Sequence changes in a minibinder against RutC

The target is the bacterial aminoacrylate peracid reductase RutC.

Target sequence: MPKEYINPPGLSKSGYYTRILSITRPSKLIYIAGQVPSDENGKPVHVGDIRSQFIAVLDALTVQLQAAGATWDDVVFRRAYAVDVPAFVEHCVRDETFPAPWSREHPSPSTLIGVTALANPSFLIELEIAAVIGD

Starting binder sequence: GYHRTRAERERARRLQALAVEYRARLHGYVAAFNASDDSAERQRIIDQVEDLLNEFERQRGGYADMSLYKFMTFLIANYLELLREEQRRRNQ

Co-folded model of the target and the binder:
């Protein structure tokens, strides 16, 4: 399954995403529902703490990737919905001590969107991912 | 195009299985902490989470350069600090 990571000339670059990921002859497409920072009973965790909430989201997504037979290396798209985008960027994106579970050398395409609220007012962040497996 | 070897893919799958195992143990300790009304028991659970972190760090062998290993180390360490903060709050 060839993967091509493309940043066209004449457009800006970022260390947090690649502009284009082209995939040829995938075997399995995996769509994972947006993950919010909740416990196993659906209750919000780490209320008021965007950094701990994002960690909880990534922790839960690790389980879902495993259940789908995928790894973080198989993630091909990330979409983040944040209530306070500047706070999310400061504490989770630009913080060098925050080790994201995905590759820094080949980051997927990504979208970050500010929203007024998520399904529960205590959720500050939601992350949706897609993964692709080839043989 | 970008290509990972079979060995690299298998190493990634082994690490992800290990991560899920340690996550389950971590959350078991967090649940026990949250359910405990005994300060001494809560401190013992904090000590167990610290031991879990040290155990995971001894697994670093061929995983030390992998993003998921660094994330899991960070996850356990972050929960350890959260439990220590909650214990301090409850002792006030």
């Amino acid at each position: 399954m060839p993967k091509e990571y493309i940043n066209p000339p004449g457009l800006s670059k970022s260390g947090y995403y690649t502009r284009i990921l082209s995939i040829t002859r995938p075997s399995k497409l995996i769509y994972i529902a947006g993950q919010v920072p909740s416990d196993e009973n659906g209750k919000p965790v780490h209320v008021g703490d965007i950094r701990s909430q994002f960690i909880a989201v990534l922790d839960a997504l690790t389980v879902q990737l495993q259940a789908a037979g995928a790894t973080w290396d198989d993630v091909v798209f990330r979409r983040a919905y944040a209530v306070d985008v500047p706070a999310f960027v400061e504490h989770c994106v630009r913080d060098e001590t925050f080790p994201a579970p995905w590759s820094r050398e080949h980051p997927s395409p990504s979208t970050l969107i500010g929203v007024t609220a998520l399904a529960n007012p205590s959720f500050l962040i939601e992350l949706e991912i897609a993964a692709v497996i080839g043989d | 195009g970008y290509h990972r070897t079979r060995a690299e893919r298998e190493r990634a799958r082994r690490l992800q299985a290990l991560a899920v195992e340690y996550r389950a143990r971590l959350h078991g300790y967090v649940a026990a902490f949250n359910a405990s009304d005994d300060s001494a028991e809560r401190q013992r659970i904090i000590d167990q989470v610290e031991d879990l972190l040290n155990e995971f760090e001894r697994q670093r062998g061929g995983y030390a350069d992998m993003s998921l290993y660094k994330f899991m180390t960070f996850l356990i360490a972050n929960y350890l600090e959260l439990l220590r903060e909650e214990q301090r709050r409850r002792n006030q």

Every structure described here, and every gain, loss or lack of change, was computed rather than measured.

1. The first mutant, H27Y, was predicted to bind more weakly than the starting design, which remained the incumbent. In binder helix 1, the tyrosine kept the histidine's hydrogen bond to target D59 and also packed against it. Binder R23, however, lost its hydrogen bond to the D59 backbone, so the larger ring may have disturbed its neighbour.

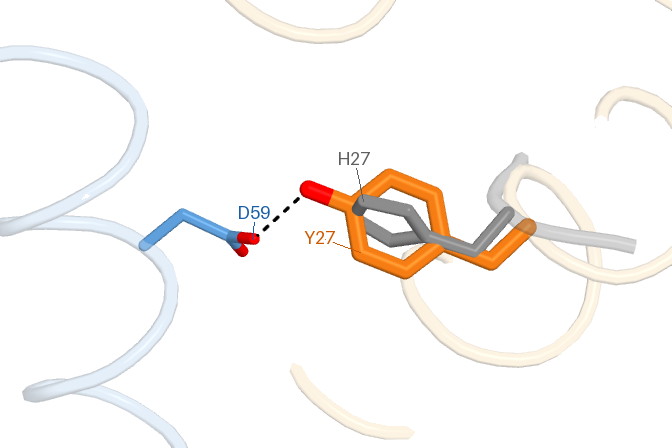
H27Y beside target D59, with the old side chain in gray, the new one in orange and the target in blue. Throughout, dashed lines are the polar contacts of just the one model drawn; only those that persist from model to model count as bonds in the text.

2. Y2R and R4K together left predicted affinity about the same. In the binder's N-terminal loop, position 2 gave up a backbone hydrogen bond with target K3 and packing against target Y5 and H106. Binder K4 still touched target D73 but lacked the arginine's salt bridges to D73 and D74. These loop contacts apparently contributed little.

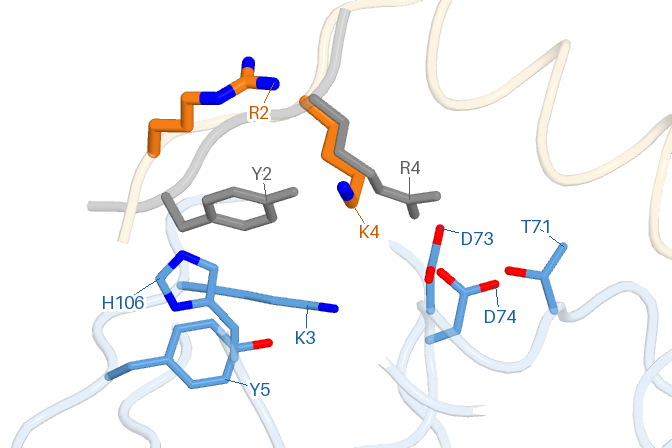
Y2R and R4K with target K3, Y5, D73, D74 and H106.

3. With Q16R, predicted affinity decreased sharply. The helix 1 glutamine had rested against target Q66 and T71 and hydrogen-bonded to the backbone of A70 and W72. Arginine kept only the T71 contact, and binder Y2, R4 and V20 also lost packing. A long, charged side chain probably could not fit where the neutral amide had met the target backbone.

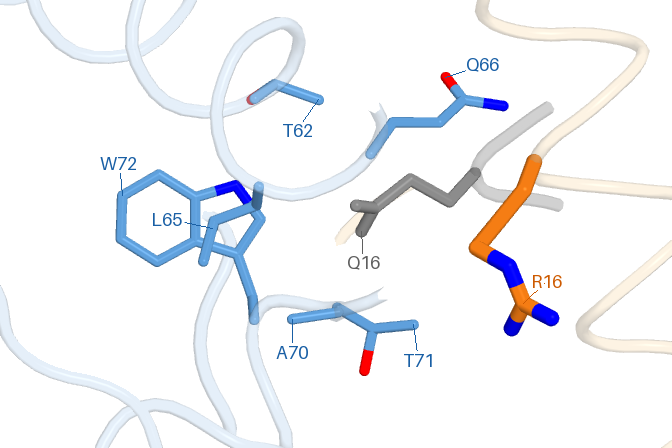
Q16R with target Q66, A70, T71 and W72.

4. F74W came out ahead in the prediction and became the incumbent. In binder helix 3, tryptophan lay against target I55 and P99, just as phenylalanine had. Either aromatic ring suits these nonpolar partners, and the unchanged contacts did not explain the gain.

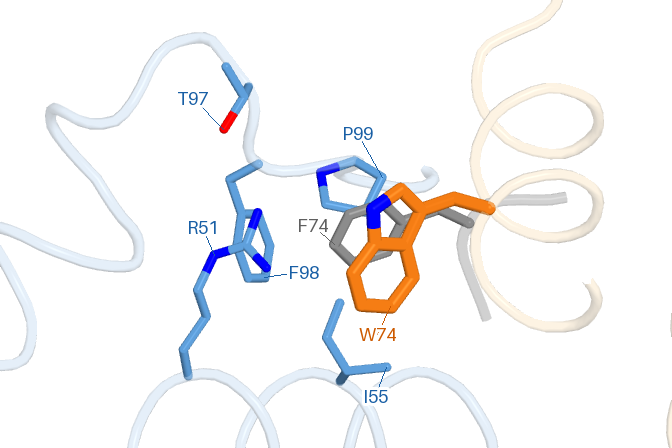
F74W with target R51, I55, T97, F98 and P99.

5. A17S made no appreciable difference to predicted binding and was not carried forward. Alanine and serine both only grazed target Q66, suggesting that this helix 1 position was too peripheral for an added hydroxyl to matter.

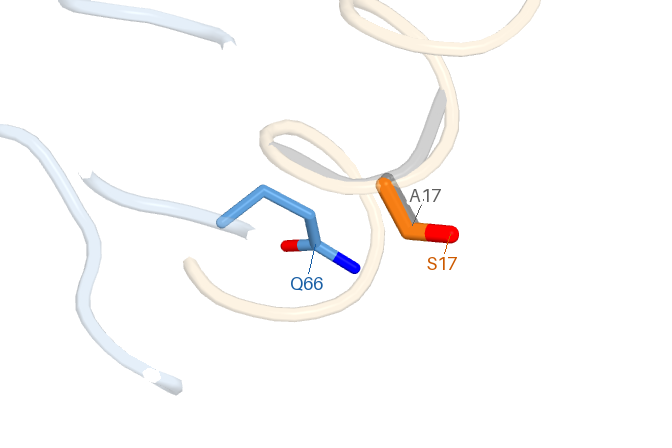
A17S beside target Q66.

6. The mutant carrying A12Y and V20Q, both in helix 1, was predicted to bind far more weakly than the incumbent. Binder Y12 kept contact with target T71 and added a hydrogen bond to the W72 backbone. Binder Q20 hydrogen-bonded to target Q66 but lost valine's packing on T62. Although other contacts formed elsewhere, binder R13 and Q16 both came away from target T71. Lost packing may have outweighed the new hydrogen bonds, but neither mutation was tested alone.

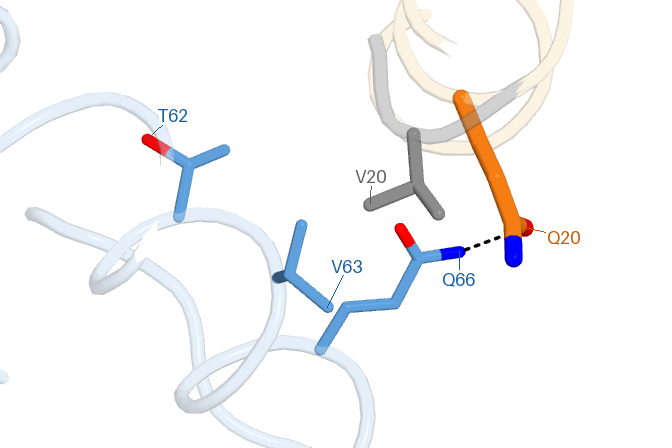
V20Q with target T62, V63 and Q66.

7. S67N came out behind in the prediction. Like serine, the helix 3 asparagine sat against target P101 and W102 and hydrogen-bonded to the W102 backbone. The contacts offered no reason for the decrease.

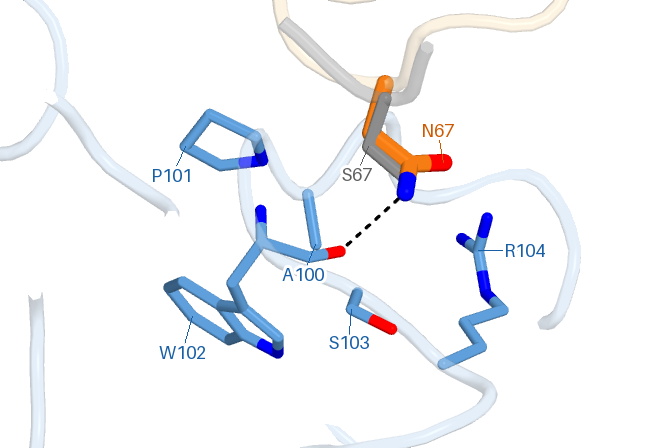
S67N with the target loop from A100 to R104.

8. Predicted affinity held steady with R23L, and the incumbent stayed. The helix 1 arginine had touched target D59 and V63, forming a salt bridge with D59 and a hydrogen bond to its backbone. Leucine simply packed against D59 and T62, while binder H27 and W74 gained contacts and F71 lost some. The salt bridge therefore seemed replaceable.

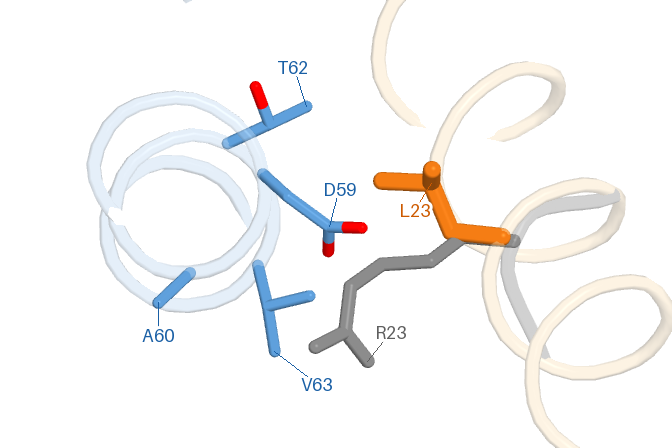
R23L with target D59, A60, T62 and V63.

9. Q16D caused a large decrease in predicted affinity. In the incumbent, binder Q16 hydrogen-bonded to the backbone of target T62 and W72 and packed against Q66 and T71. Aspartate retained only T71, and binder R13, V20 and L68 lost packing too. Its side chain is shorter and, when charged, cannot donate a hydrogen bond. Together with Q16R, this suggested a need for glutamine's reach and neutral amide.

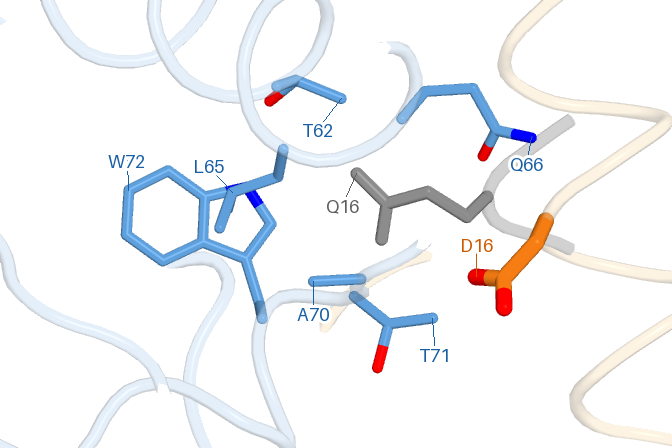
Q16D with target T62, Q66, T71 and W72.

10. The R23S and I76L mutant was predicted to bind more tightly, and both mutations joined F74W in the new incumbent. Serine replaced arginine's broader contacts with a hydrogen bond to target D59. Position 76, in helix 3, made no lasting target contact before or after, but nearby binder Y79 now packed against target H46 and hydrogen-bonded to it. Helix 3 may have settled more favorably, though the gain could not be assigned to either mutation.

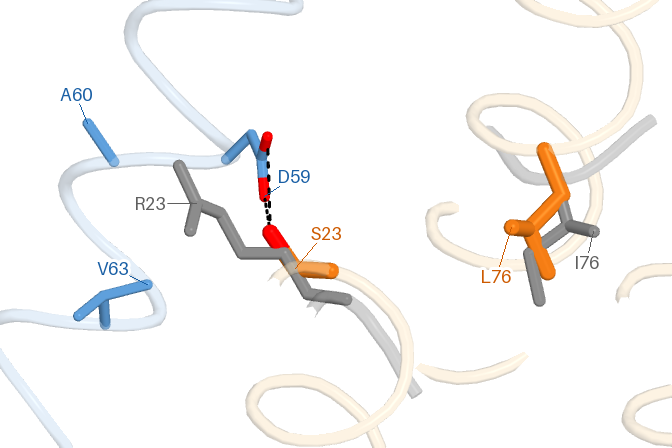
R23S and I76L with target D59, A60 and V63.

11. H3I with S67Q came out level with the incumbent in the prediction, and neither was kept. In the binder's loop, isoleucine touched target P2 as histidine had. Binder Q67 stayed against target P101 and W102, reached R104, and hydrogen-bonded to the backbone of A100 instead of W102. Any benefit may have been offset, since binder F71 lost contact with target P99 and binder R4 approached the like-charged target K3.

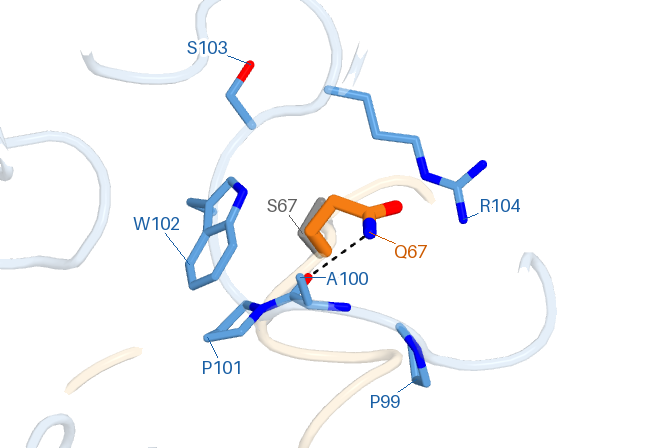
S67Q with the target loop from P99 to R104.

12. Y2I was predicted to bind about as tightly as the incumbent and was not adopted. Isoleucine preserved the packing on target Y5 and H106 and the backbone hydrogen bond with K3, although binder R4 again lay near that lysine's positive charge. An aromatic ring appeared unnecessary here.

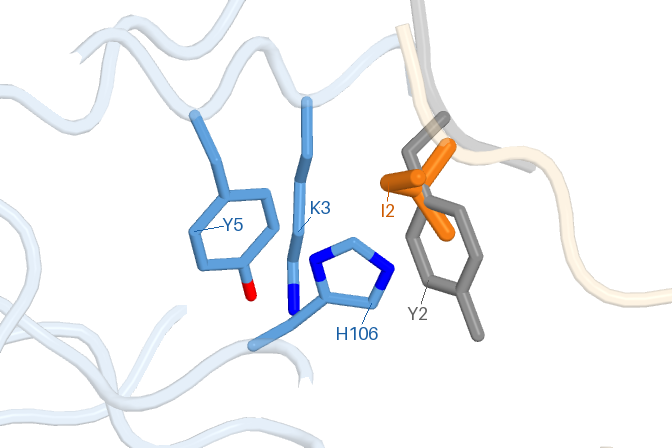
Y2I with target K3, Y5 and H106.

13. Predicted affinity increased with W74F, so the new incumbent regained the original phenylalanine while keeping R23S and I76L. The smaller ring touched target F98 as well as I55 and P99. Along binder helix 3, K70 gained packing on target P99, L75 on target I55, and N78 hydrogen-bonded to target S52, while binder F71 lost contact with D59 and P99. Because the opposite exchange had been favored in mutant 4, the preferred ring may have depended on binder positions 23 and 76, though variation between predictions could also have contributed.

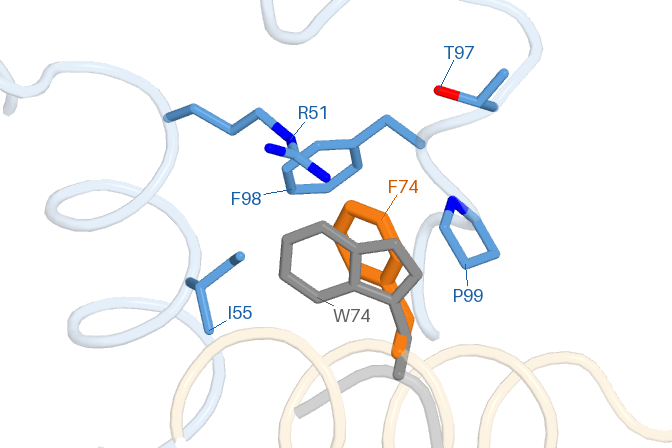
W74F with target R51, I55, T97, F98 and P99.

14. A17L left predicted affinity essentially unchanged, and alanine was retained. Leucine packed against target Q66, which alanine had scarcely reached. As with A17S, the side chain at this position seemed to matter little.

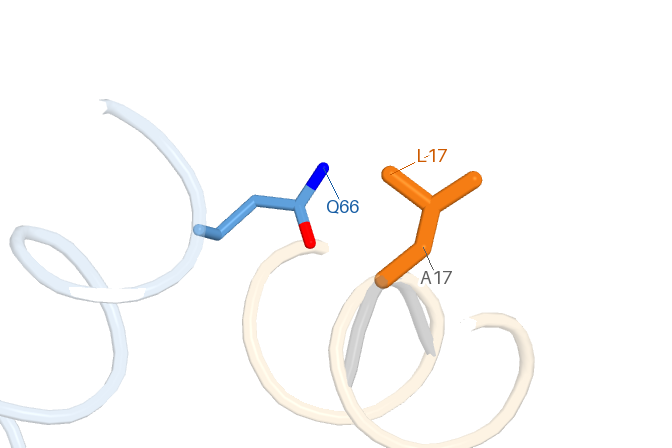
A17L beside target Q66.

15. Y2M was neutral in the prediction and was not carried forward. Methionine lay against target Y5 and H106, but the backbone hydrogen bond with target K3 disappeared. This supported the inference from mutant 2 that the bond was dispensable.

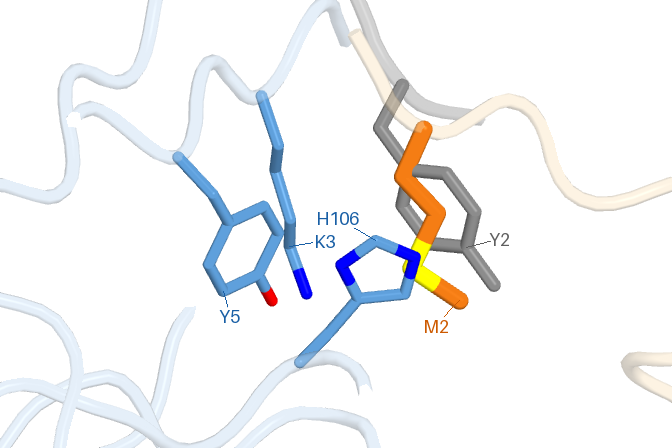
Y2M with target K3, Y5 and H106.

16. Combining A17T and V20N decreased predicted affinity. Both new side chains hydrogen-bonded to target Q66, binder N20 kept valine's contacts with target T62, V63 and Q66, and binder Q16 gained a bond to the target A70 backbone. Burying a polar group costs favorable interactions with water, which the new bonds may not have repaid. Mutant 6 fitted this reading too, but neither mutant isolated position 20.

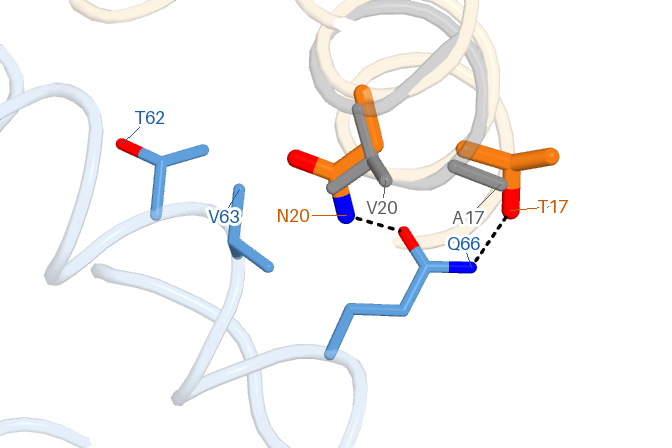
A17T and V20N with target T62, V63 and Q66.

17. The S67M and F71Y mutant fell behind the incumbent in the prediction. Methionine extended its packing to target P99 and R104 but lacked serine's hydrogen bond to the W102 backbone. Binder F71, in helix 3, had nestled against target I55, L58 and P101. Tyrosine kept L58 and P101 but traded packing on I55 for hydrogen bonds to the backbone of I55 and D59. A hydroxyl may have suited this nonpolar site poorly, although either mutation could have been responsible.

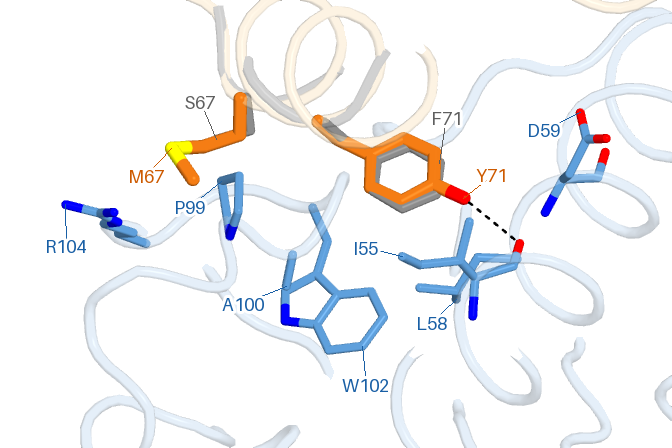
S67M and F71Y with target I55, L58, D59, P99, W102 and R104.

18. G1H with S67N produced no clear change in predicted affinity, leaving the incumbent in place. At the binder's N-terminus, glycine had only brushed target K3 and E4, whereas histidine packed against P2 and E4. Binder N67 still touched target P101 and W102 but lost the backbone hydrogen bond. S67N alone had been unfavorable in mutant 7, so histidine may have compensated, or the changed background may have tolerated asparagine better.

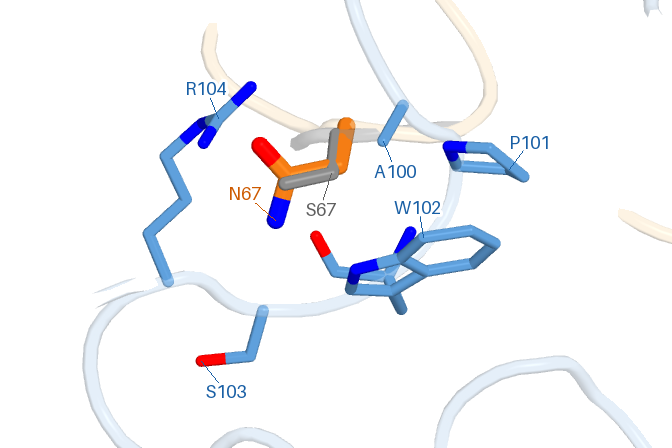
S67N with target A100, P101, W102, S103 and R104.

19. L75Y was predicted to bind more weakly. The helix 3 tyrosine kept leucine's packing on target I55 and D59 and added a hydrogen bond to D59, but binder Y79 lost its hydrogen bond to target H46. As with H27Y, a bulkier residue near D59 may have displaced a neighbour.

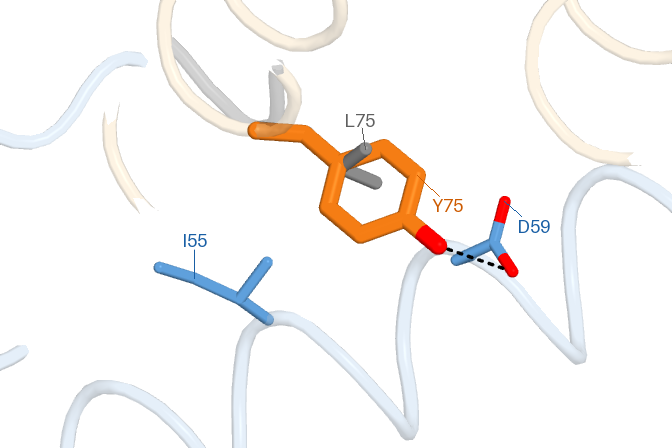
L75Y with target I55 and D59.

The best design overall was mutant 13. It differed from the start only by R23S and I76L, yet was predicted to bind far more tightly, with a confidently modelled interface.

Final binder sequence: GYHRTRAERERARRLQALAVEYSARLHGYVAAFNASDDSAERQRIIDQVEDLLNEFERQRGGYADMSLYKFMTFLLANYLELLREEQRRRNQ

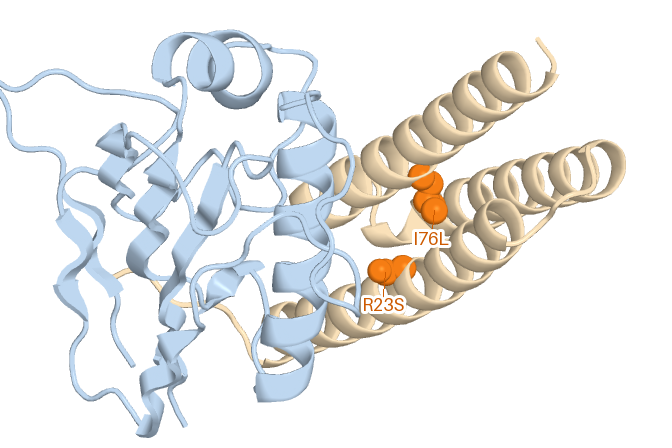
The final complex, with the target in pale blue, the binder in pale orange and the side chains that differ from the start as orange spheres.

Against RutC, the predictions favored an interface carried by binder helices 1 and 3. In helix 1, the clearest preference was for glutamine at position 16, hydrogen-bonded to the backbone of target T62 and W72. Position 20 appeared to suit a compact nonpolar residue, with valine against target T62, V63 and Q66. Target D59 was well served by hydrogen bonds from binder H27 and S23, the latter introduced together with L76, and did not seem to need a salt bridge.

In helix 3, the predictions favored hydrophobic F71, F74 and L75 over the patch formed by target I55, L58, F98, P99 and P101, although tryptophan was preferred at position 74 in the starting background. No tested replacement improved on binder S67 beside target P101 and W102. Binder L68, K70, N78 and Y79 also made contacts but were never varied, while positions 1 to 4 and 17 appeared tolerant.

The predictions argued against a charged residue at binder position 16 and tyrosine at 27 or 75. Less certainly, because those mutations came in pairs, they also disfavored polar amides at 20 and tyrosine at 71. They gave no reason to sacrifice existing packing for an extra hydrogen bond.